Scientist: The target is a GIY-YIG domain-containing protein from unclassified Chloroflexota, possibly just one domain of it: MTFYIYILLCADETYYTGLTSDLTRRLREHTSGKDHRAFTYSRRPVKLVWFEEIGDKETARLREKQVKNMRREKKEALAQNGKDSLEDALKSLDKGQRFKESRGNSG

The starting nanobody, numbered sequentially, is: QVQLVESGGGLVQAGGSLRLSCAASGRNFEDLIMGWFRQAPGKERDIVAAILWDDANTYYADSVKGRFTISRDNAKNTVYLQMNSLKPEDTAVYYCNALNLSGNPESRFRSWGQGTQVTVSS

Computed backbone of the complex, before any changes:
Amino acid sequence: MTFYIYILLCADETYYTGLTSDLTRRLREHTSGKDHRAFTYSRRPVKLVWFEEIGDKETARLREKQVKNMRREKKEALAQNGKDSLEDALKSLDKGQRFKESRGNSG
Amino acid sequence: QVQLVESGGGLVQAGGSLRLSCAASGRNFEDLIMGWFRQAPGKERDIVAAILWDDANTYYADSVKGRFTISRDNAKNTVYLQMNSLKPEDTAVYYCNALNLSGNPESRFRSWGQGTQVTVSS
């Protein structure tokens, strides 16, 4: 099972960090206002600025906590590189292969 | 599974405009990441633009930024690529792509259309 850690930029310019096993459905839920109790509900529209795939639930949970606790400056750095990371993920999946986690490796 | 059919390609002079359409058949279109790729003769297929679920969540290759606009109409299960200020370098076969990013392998997929030719003459 693949997990996704993601950062949204909210309309009030705050960052939201989430963890999901179904990225496209979860992002649509944030946008549609399905969950009135969500942090993002009153802060729509939201924009996906970064995500990361992780194949292990425990690693994903730890990574989410790490990302959630990052200072704003660090989250902004991830967001500035998020376009290239999403483009790389889309290109990798073009070949029928799951994009492997790109963080922390020689690349 | 989803089937994709592109249309709107053709021959156009440099500086002109074209609008590509991609009609999707299948379920849950609104959950899909939709994209346009292109392949010029002798080159690899490369991403042009992608749209996640709405116009606030779009992605463009640097070579087309400011000239191309991707959009989607979920009621019609259709994604569009508006191409303005076309250059000879934009000549390629353009492919529509649908992607579902699910951690469940049975729900994860990528689908391609058959492509539509765009030719930009000087």

All structures and effects on binding here are a model's estimates, not measurements.

What does the first trial, N57S+G103Y, do?

Colleague: It is predicted to impair binding, so we keep the starting design. Asn57 in CDR2 hydrogen-bonds to the backbone of target Val46 and Leu48, while Gly103 in CDR3 pairs backbone to backbone with target Thr2 and Ser21. Serine may be too short and tyrosine too bulky, but the variant has no reliable pose to check.

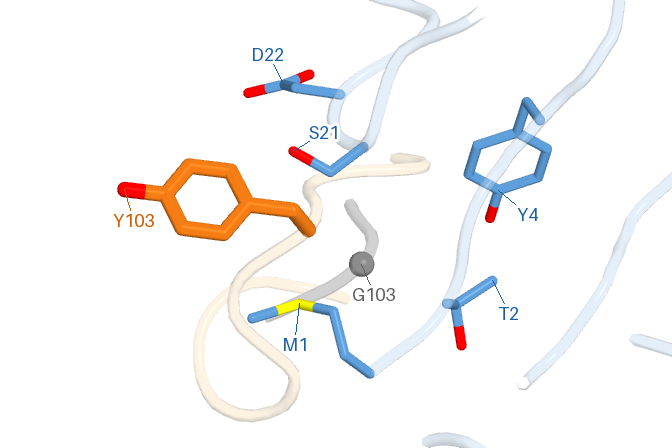
G103Y near target Thr2 and Ser21, with the old side chain gray, the new one orange and target residues blue. Only one of the repeated predictions is pictured each time, with dashes for its possible hydrogen bonds; a bond that most other predictions lack is treated as absent in the text.

Scientist: And L99F, in CDR3?

Colleague: Predicted affinity increases greatly, and this becomes the working design. Leucine touched target Leu93; phenylalanine reaches both Leu90 and Leu93, so its broad ring probably covers this hydrophobic helix face better. The pose also shifts, costing binder Asn100 its hydrogen bond to target Thr24.

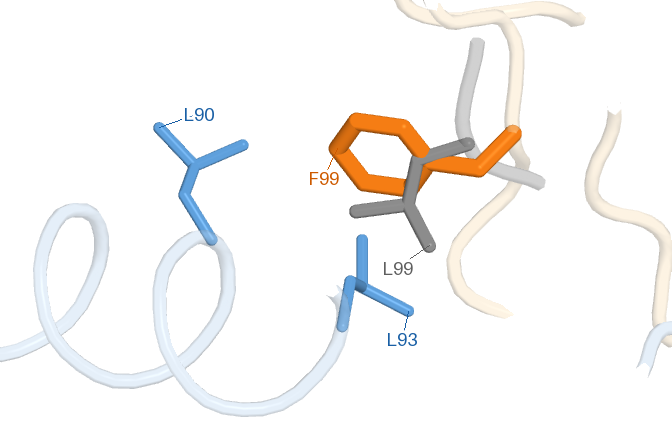
L99F beside target Leu90 and Leu93.

Scientist: What about F99M+N104W, both in CDR3?

Colleague: The modelled interface deteriorates. Methionine keeps target Leu90 but loses Leu93, while tryptophan rests against target Met1 as asparagine did. Reduced coverage of the leucines is a plausible cause, though either swap could contribute.

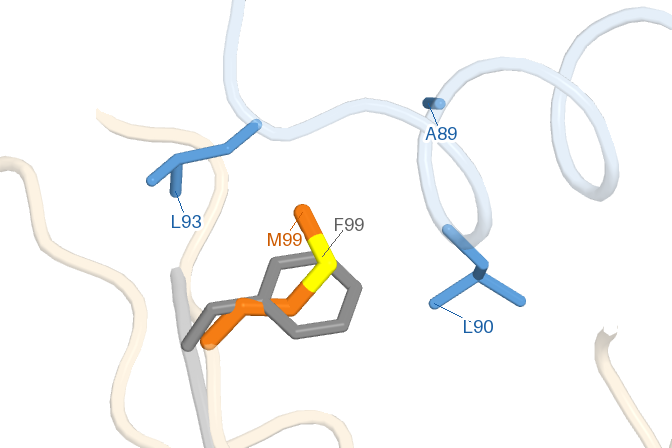
F99M with target Ala89, Leu90 and Leu93.

Scientist: Further along that loop, F109Y+R110N?

Colleague: That is a better predicted binder, and both swaps are carried forward. Arg110 bonded to the backbone of target Leu93 and lay against Leu93 and Gln97. In a shifted pose, Asn110 hydrogen-bonds to Gln97, a natural pairing of amides. Position 109 has no lasting target contact either way, but the credit can't be divided.

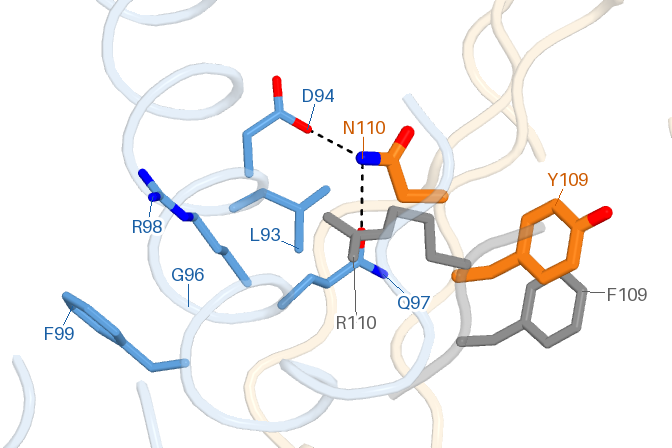
F109Y+R110N near target Leu93, Asp94 and Gln97.

Scientist: How does S102L fare, also in CDR3?

Colleague: Predicted affinity decreases sharply. Serine only grazed target Tyr4, Ser21 and Asp22, and with leucine the model can't place the binder confidently. Perhaps this partly polar spot has little room for a large, greasy side chain.

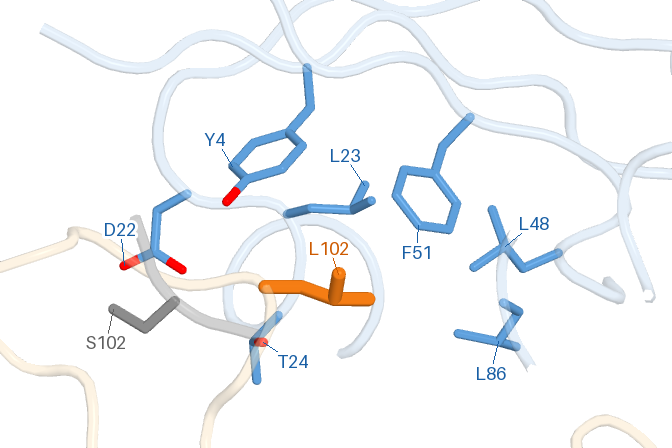
S102L with target Tyr4, Asp22 and Leu23.

Scientist: Over in CDR1, E30S+D31K?

Colleague: Predicted binding is essentially unchanged, so the working design stays. Serine hardly reaches target Arg28, which Glu30 lay against, and lysine replaces Asp31's salt bridge to Arg28 with simple packing. That salt bridge seems dispensable.

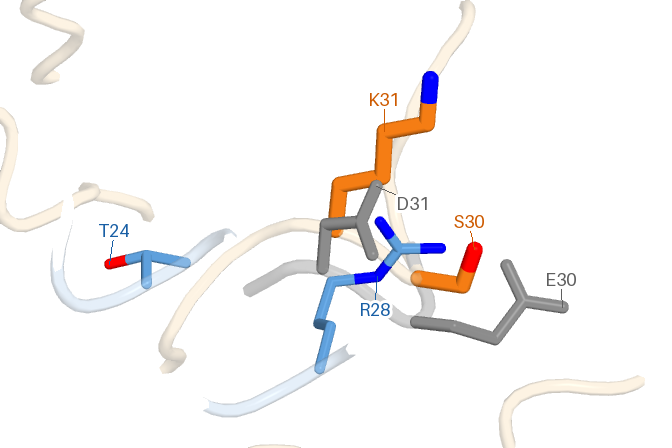
E30S+D31K near target Thr24 and Arg28.

Scientist: What happens with N57S+F99V?

Colleague: It is a much poorer predicted binder, with no dependable pose. Binder Phe99 spanned target Leu86, Leu90 and Leu93, probably too much for valine to cover. Serine may also miss Asn57's bonds to the target backbone, so neither swap can be singled out.

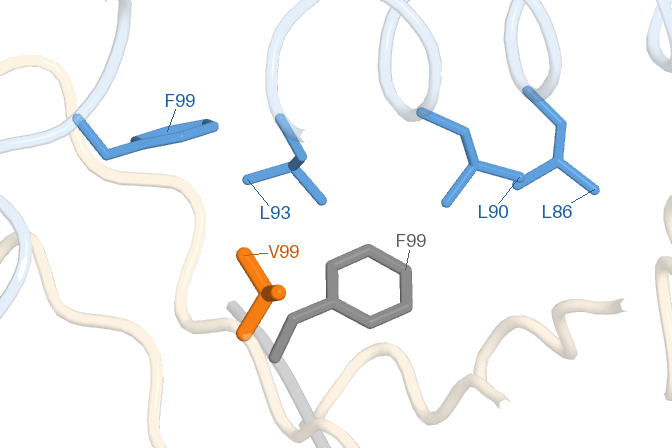
F99V with target Leu86, Leu90 and Leu93.

Scientist: And N104S by itself?

Colleague: The modelled interface deteriorates. Asparagine leaned on target Met1, and the shorter serine finds no steady partner. Binder Asn110 also loses target Gln97. New salt bridges, from framework Glu44 and Arg45 to target Lys95 and Asp94, apparently don't compensate.

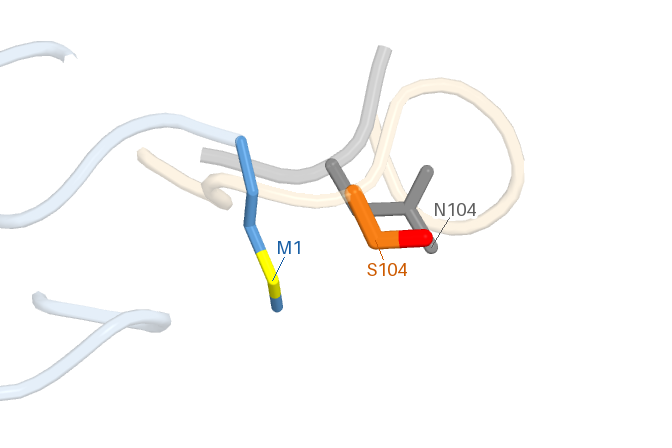
N104S beside target Met1.

Scientist: What does G103T+N104W give?

Colleague: A large decrease in predicted affinity, and no trustworthy pose. Gly103's backbone bonds to target Thr2 and Ser21 may need a conformation that branched threonine resists. Tryptophan, replacing the asparagine at target Met1, could add to the trouble.

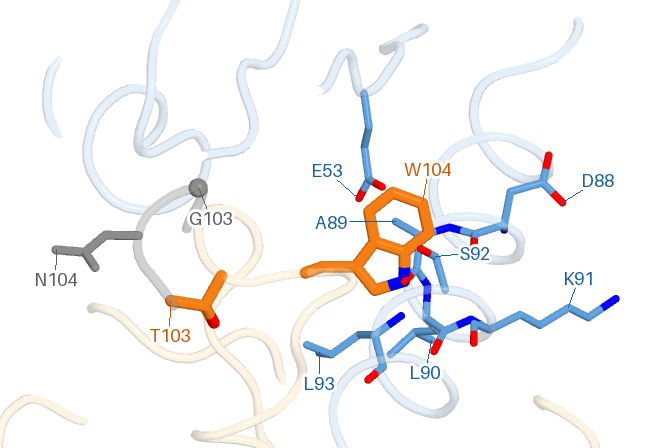
G103T+N104W laid onto the earlier design's pose, with target Ala89, Leu90 and Leu93 among the residues drawn.

Scientist: How about Y59V+R108F, in CDR2 and CDR3?

Colleague: The pair is predicted to impair binding. Position 59 moves from target Lys83 to Leu86, and position 108 trades a hydrogen bond to target Thr2 for packing on Leu93. Binder Asn110 loses its bond to target Gln97 too. The new hydrophobic contacts seem not to repay the polar ones lost.

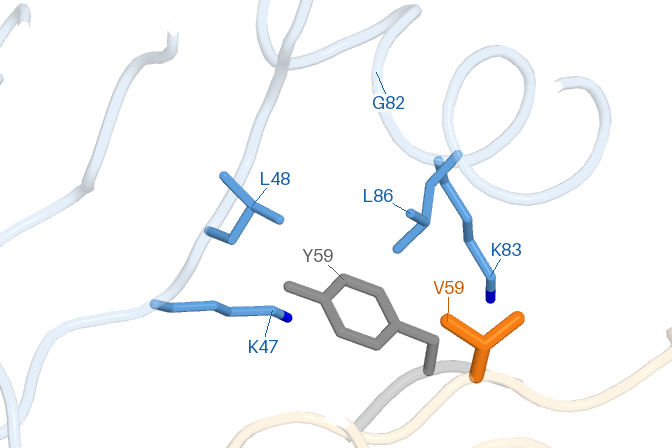
Y59V with target Lys83 and Leu86.

Scientist: And L101N+R108H, within CDR3?

Colleague: The modelled interface deteriorates badly, leaving no credible pose. Leu101 nestled against target Tyr4, Leu23 and Phe51, its backbone bonded to Leu23 and Thr24. Polar asparagine probably suits that hydrophobic cluster poorly, and histidine may fall short of Arg108's partner, target Thr2.

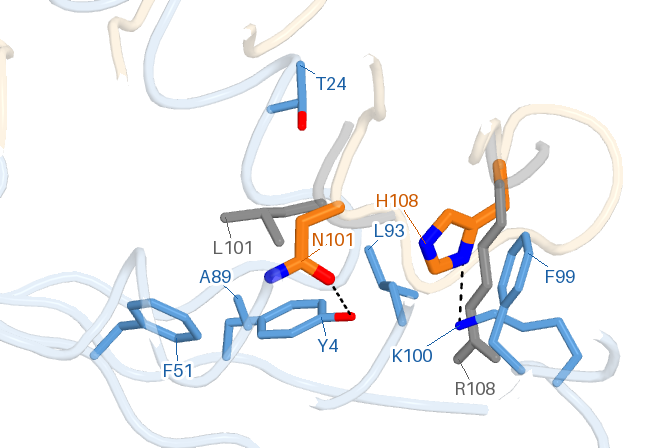
L101N+R108H with target Tyr4, Thr24, Phe51 and Leu93.

Scientist: What about N110D?

Colleague: It is predicted to impair binding severely, and the pose becomes uncertain. Asparagine hydrogen-bonded to target Gln97. Aspartate is similar in shape, but its side chain cannot donate a hydrogen bond, and its charge may be repelled by target Asp94 nearby.

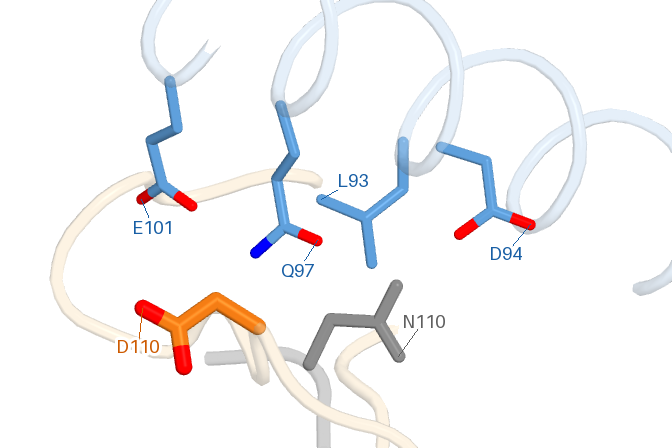
N110D laid onto the earlier design's pose, near target Asp94 and Gln97.

Scientist: Back in CDR1, E30D?

Colleague: Predicted affinity stays about level, and the swap isn't kept. The shorter acid only brushes target Arg28, where glutamate packed, suggesting that contact matters little. Elsewhere, binder Arg45 gains a salt bridge to target Asp94 while binder Asn110 loses target Gln97.

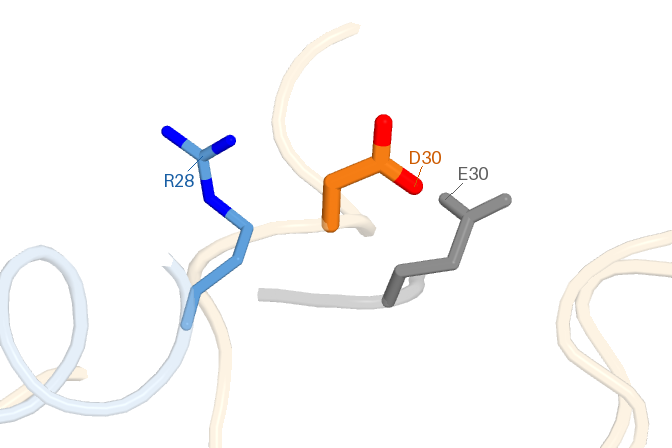
E30D beside target Arg28.

Scientist: And D31K+A56V, in CDR1 and CDR2?

Colleague: The modelled interface improves, and this becomes the working design. Lysine again gives up the salt bridge but lies against target Arg28. Alanine scarcely met target Val46 and Lys47, whereas valine packs against Pro45 and Lys47. That fuller fit may explain the gain, though A56V is never tried alone.

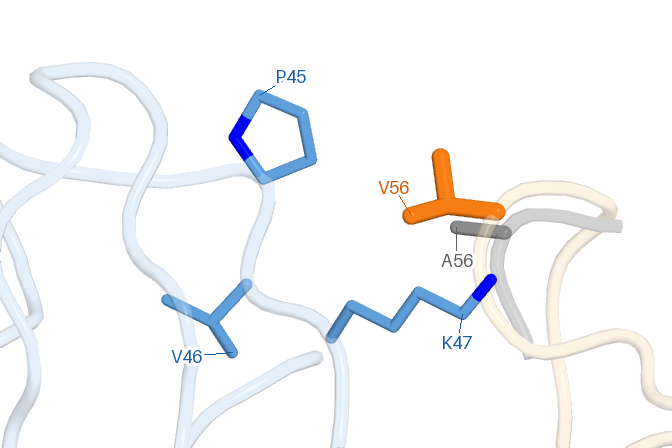
A56V with target Pro45, Val46 and Lys47.

Scientist: What comes of G103D+R108P?

Colleague: A far poorer predicted binder. Position 103 loses its backbone bonds to target Thr2 and Ser21, position 108 loses target Thr2 and Leu93, and neither newcomer holds a contact. The pose shifts, and binder Leu101 parts from target Tyr4 and the Leu23 backbone, suggesting that CDR3's contacts depend on one another.

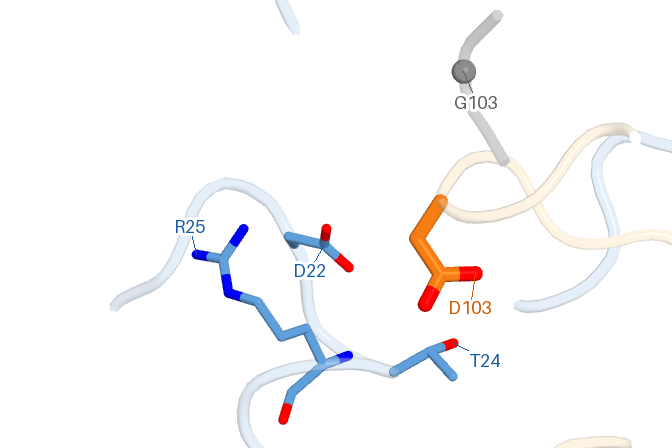
G103D near target Asp22, Thr24 and Arg25, with the old binder laid onto the new pose.

Scientist: How does K31D+N104S turn out?

Colleague: Predicted affinity decreases steeply. Aspartate restores the salt bridge to target Arg28, but serine again loses target Met1, and binder Ser102 and Arg108 lose their bonds to target Tyr4 and Thr2. N104S was unfavorable alone, so it likely contributes here.

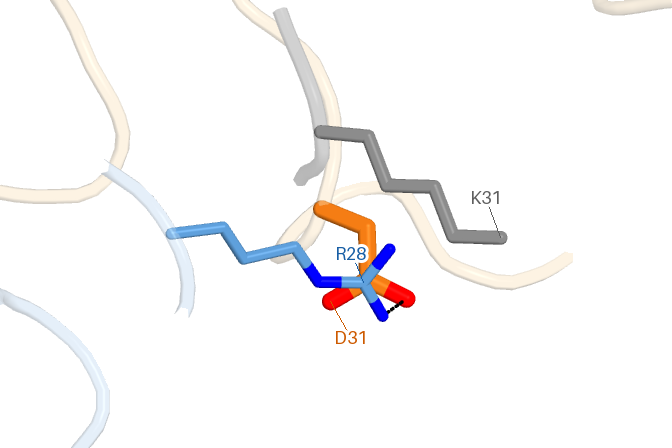
K31D beside target Arg28.

Scientist: And S102T+R108T?

Colleague: That is predicted to impair binding. Thr102 keeps the backbone bond to target Tyr4 and adds contact with Asp22. Thr108, however, gives up target Thr2 and Leu93 and just skims Gln97. Losing arginine's reach is a likely cause, though the swaps aren't separated.

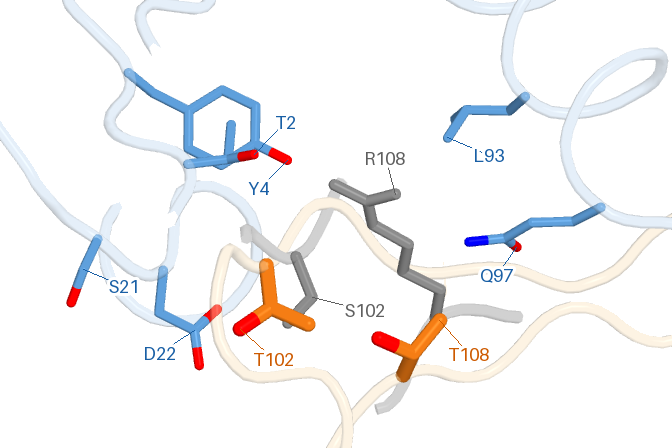
S102T+R108T with target Thr2, Tyr4, Asp22, Leu93 and Gln97.

Scientist: Which design is best overall?

Colleague: The one carrying D31K+A56V+L99F+F109Y+R110N. It is a far better predicted binder than the start, with a moderately confident interface: QVQLVESGGGLVQAGGSLRLSCAASGRNFEKLIMGWFRQAPGKERDIVAAILWDDVNTYYADSVKGRFTISRDNAKNTVYLQMNSLKPEDTAVYYCNAFNLSGNPESRYNSWGQGTQVTVSS

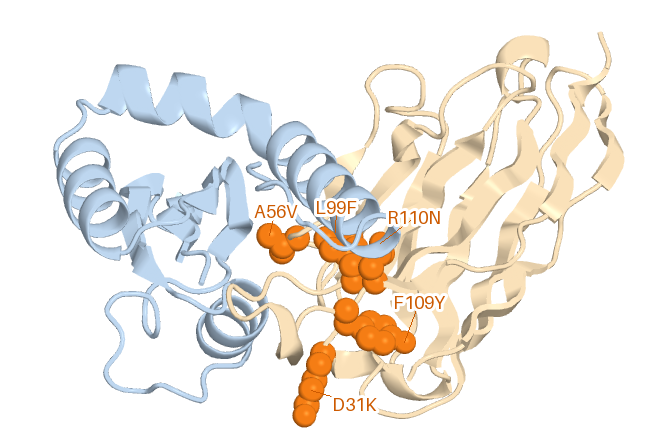
The final complex, target pale blue and binder pale orange, with side chains that differ from the start as orange spheres.

Scientist: So what does this target want from a binder?

Colleague: The predictions favor a CDR3 that joins hydrophobic packing to backbone pairing. Best supported are an aromatic ring at binder position 99, over target Leu90 and Leu93, a small residue at 102, asparagine rather than serine at 104 by target Met1, and a neutral amide at 110 facing target Gln97.

Evidence from paired swaps also favors Leu101 in the target's Tyr4, Leu23 and Phe51 cluster, Gly103 for backbone bonding, and Arg108 reaching target Thr2. In CDR2, it favors Val56, Asn57 and Tyr59 along the target's stretch from Pro45 to Leu48.

The predictions argue against an acid at 110, leucine at 102 and, less directly, replacing Gly103 or shrinking 99 or 108. CDR1 positions 30 and 31 look tolerant, and a salt bridge to target Arg28 appears unnecessary.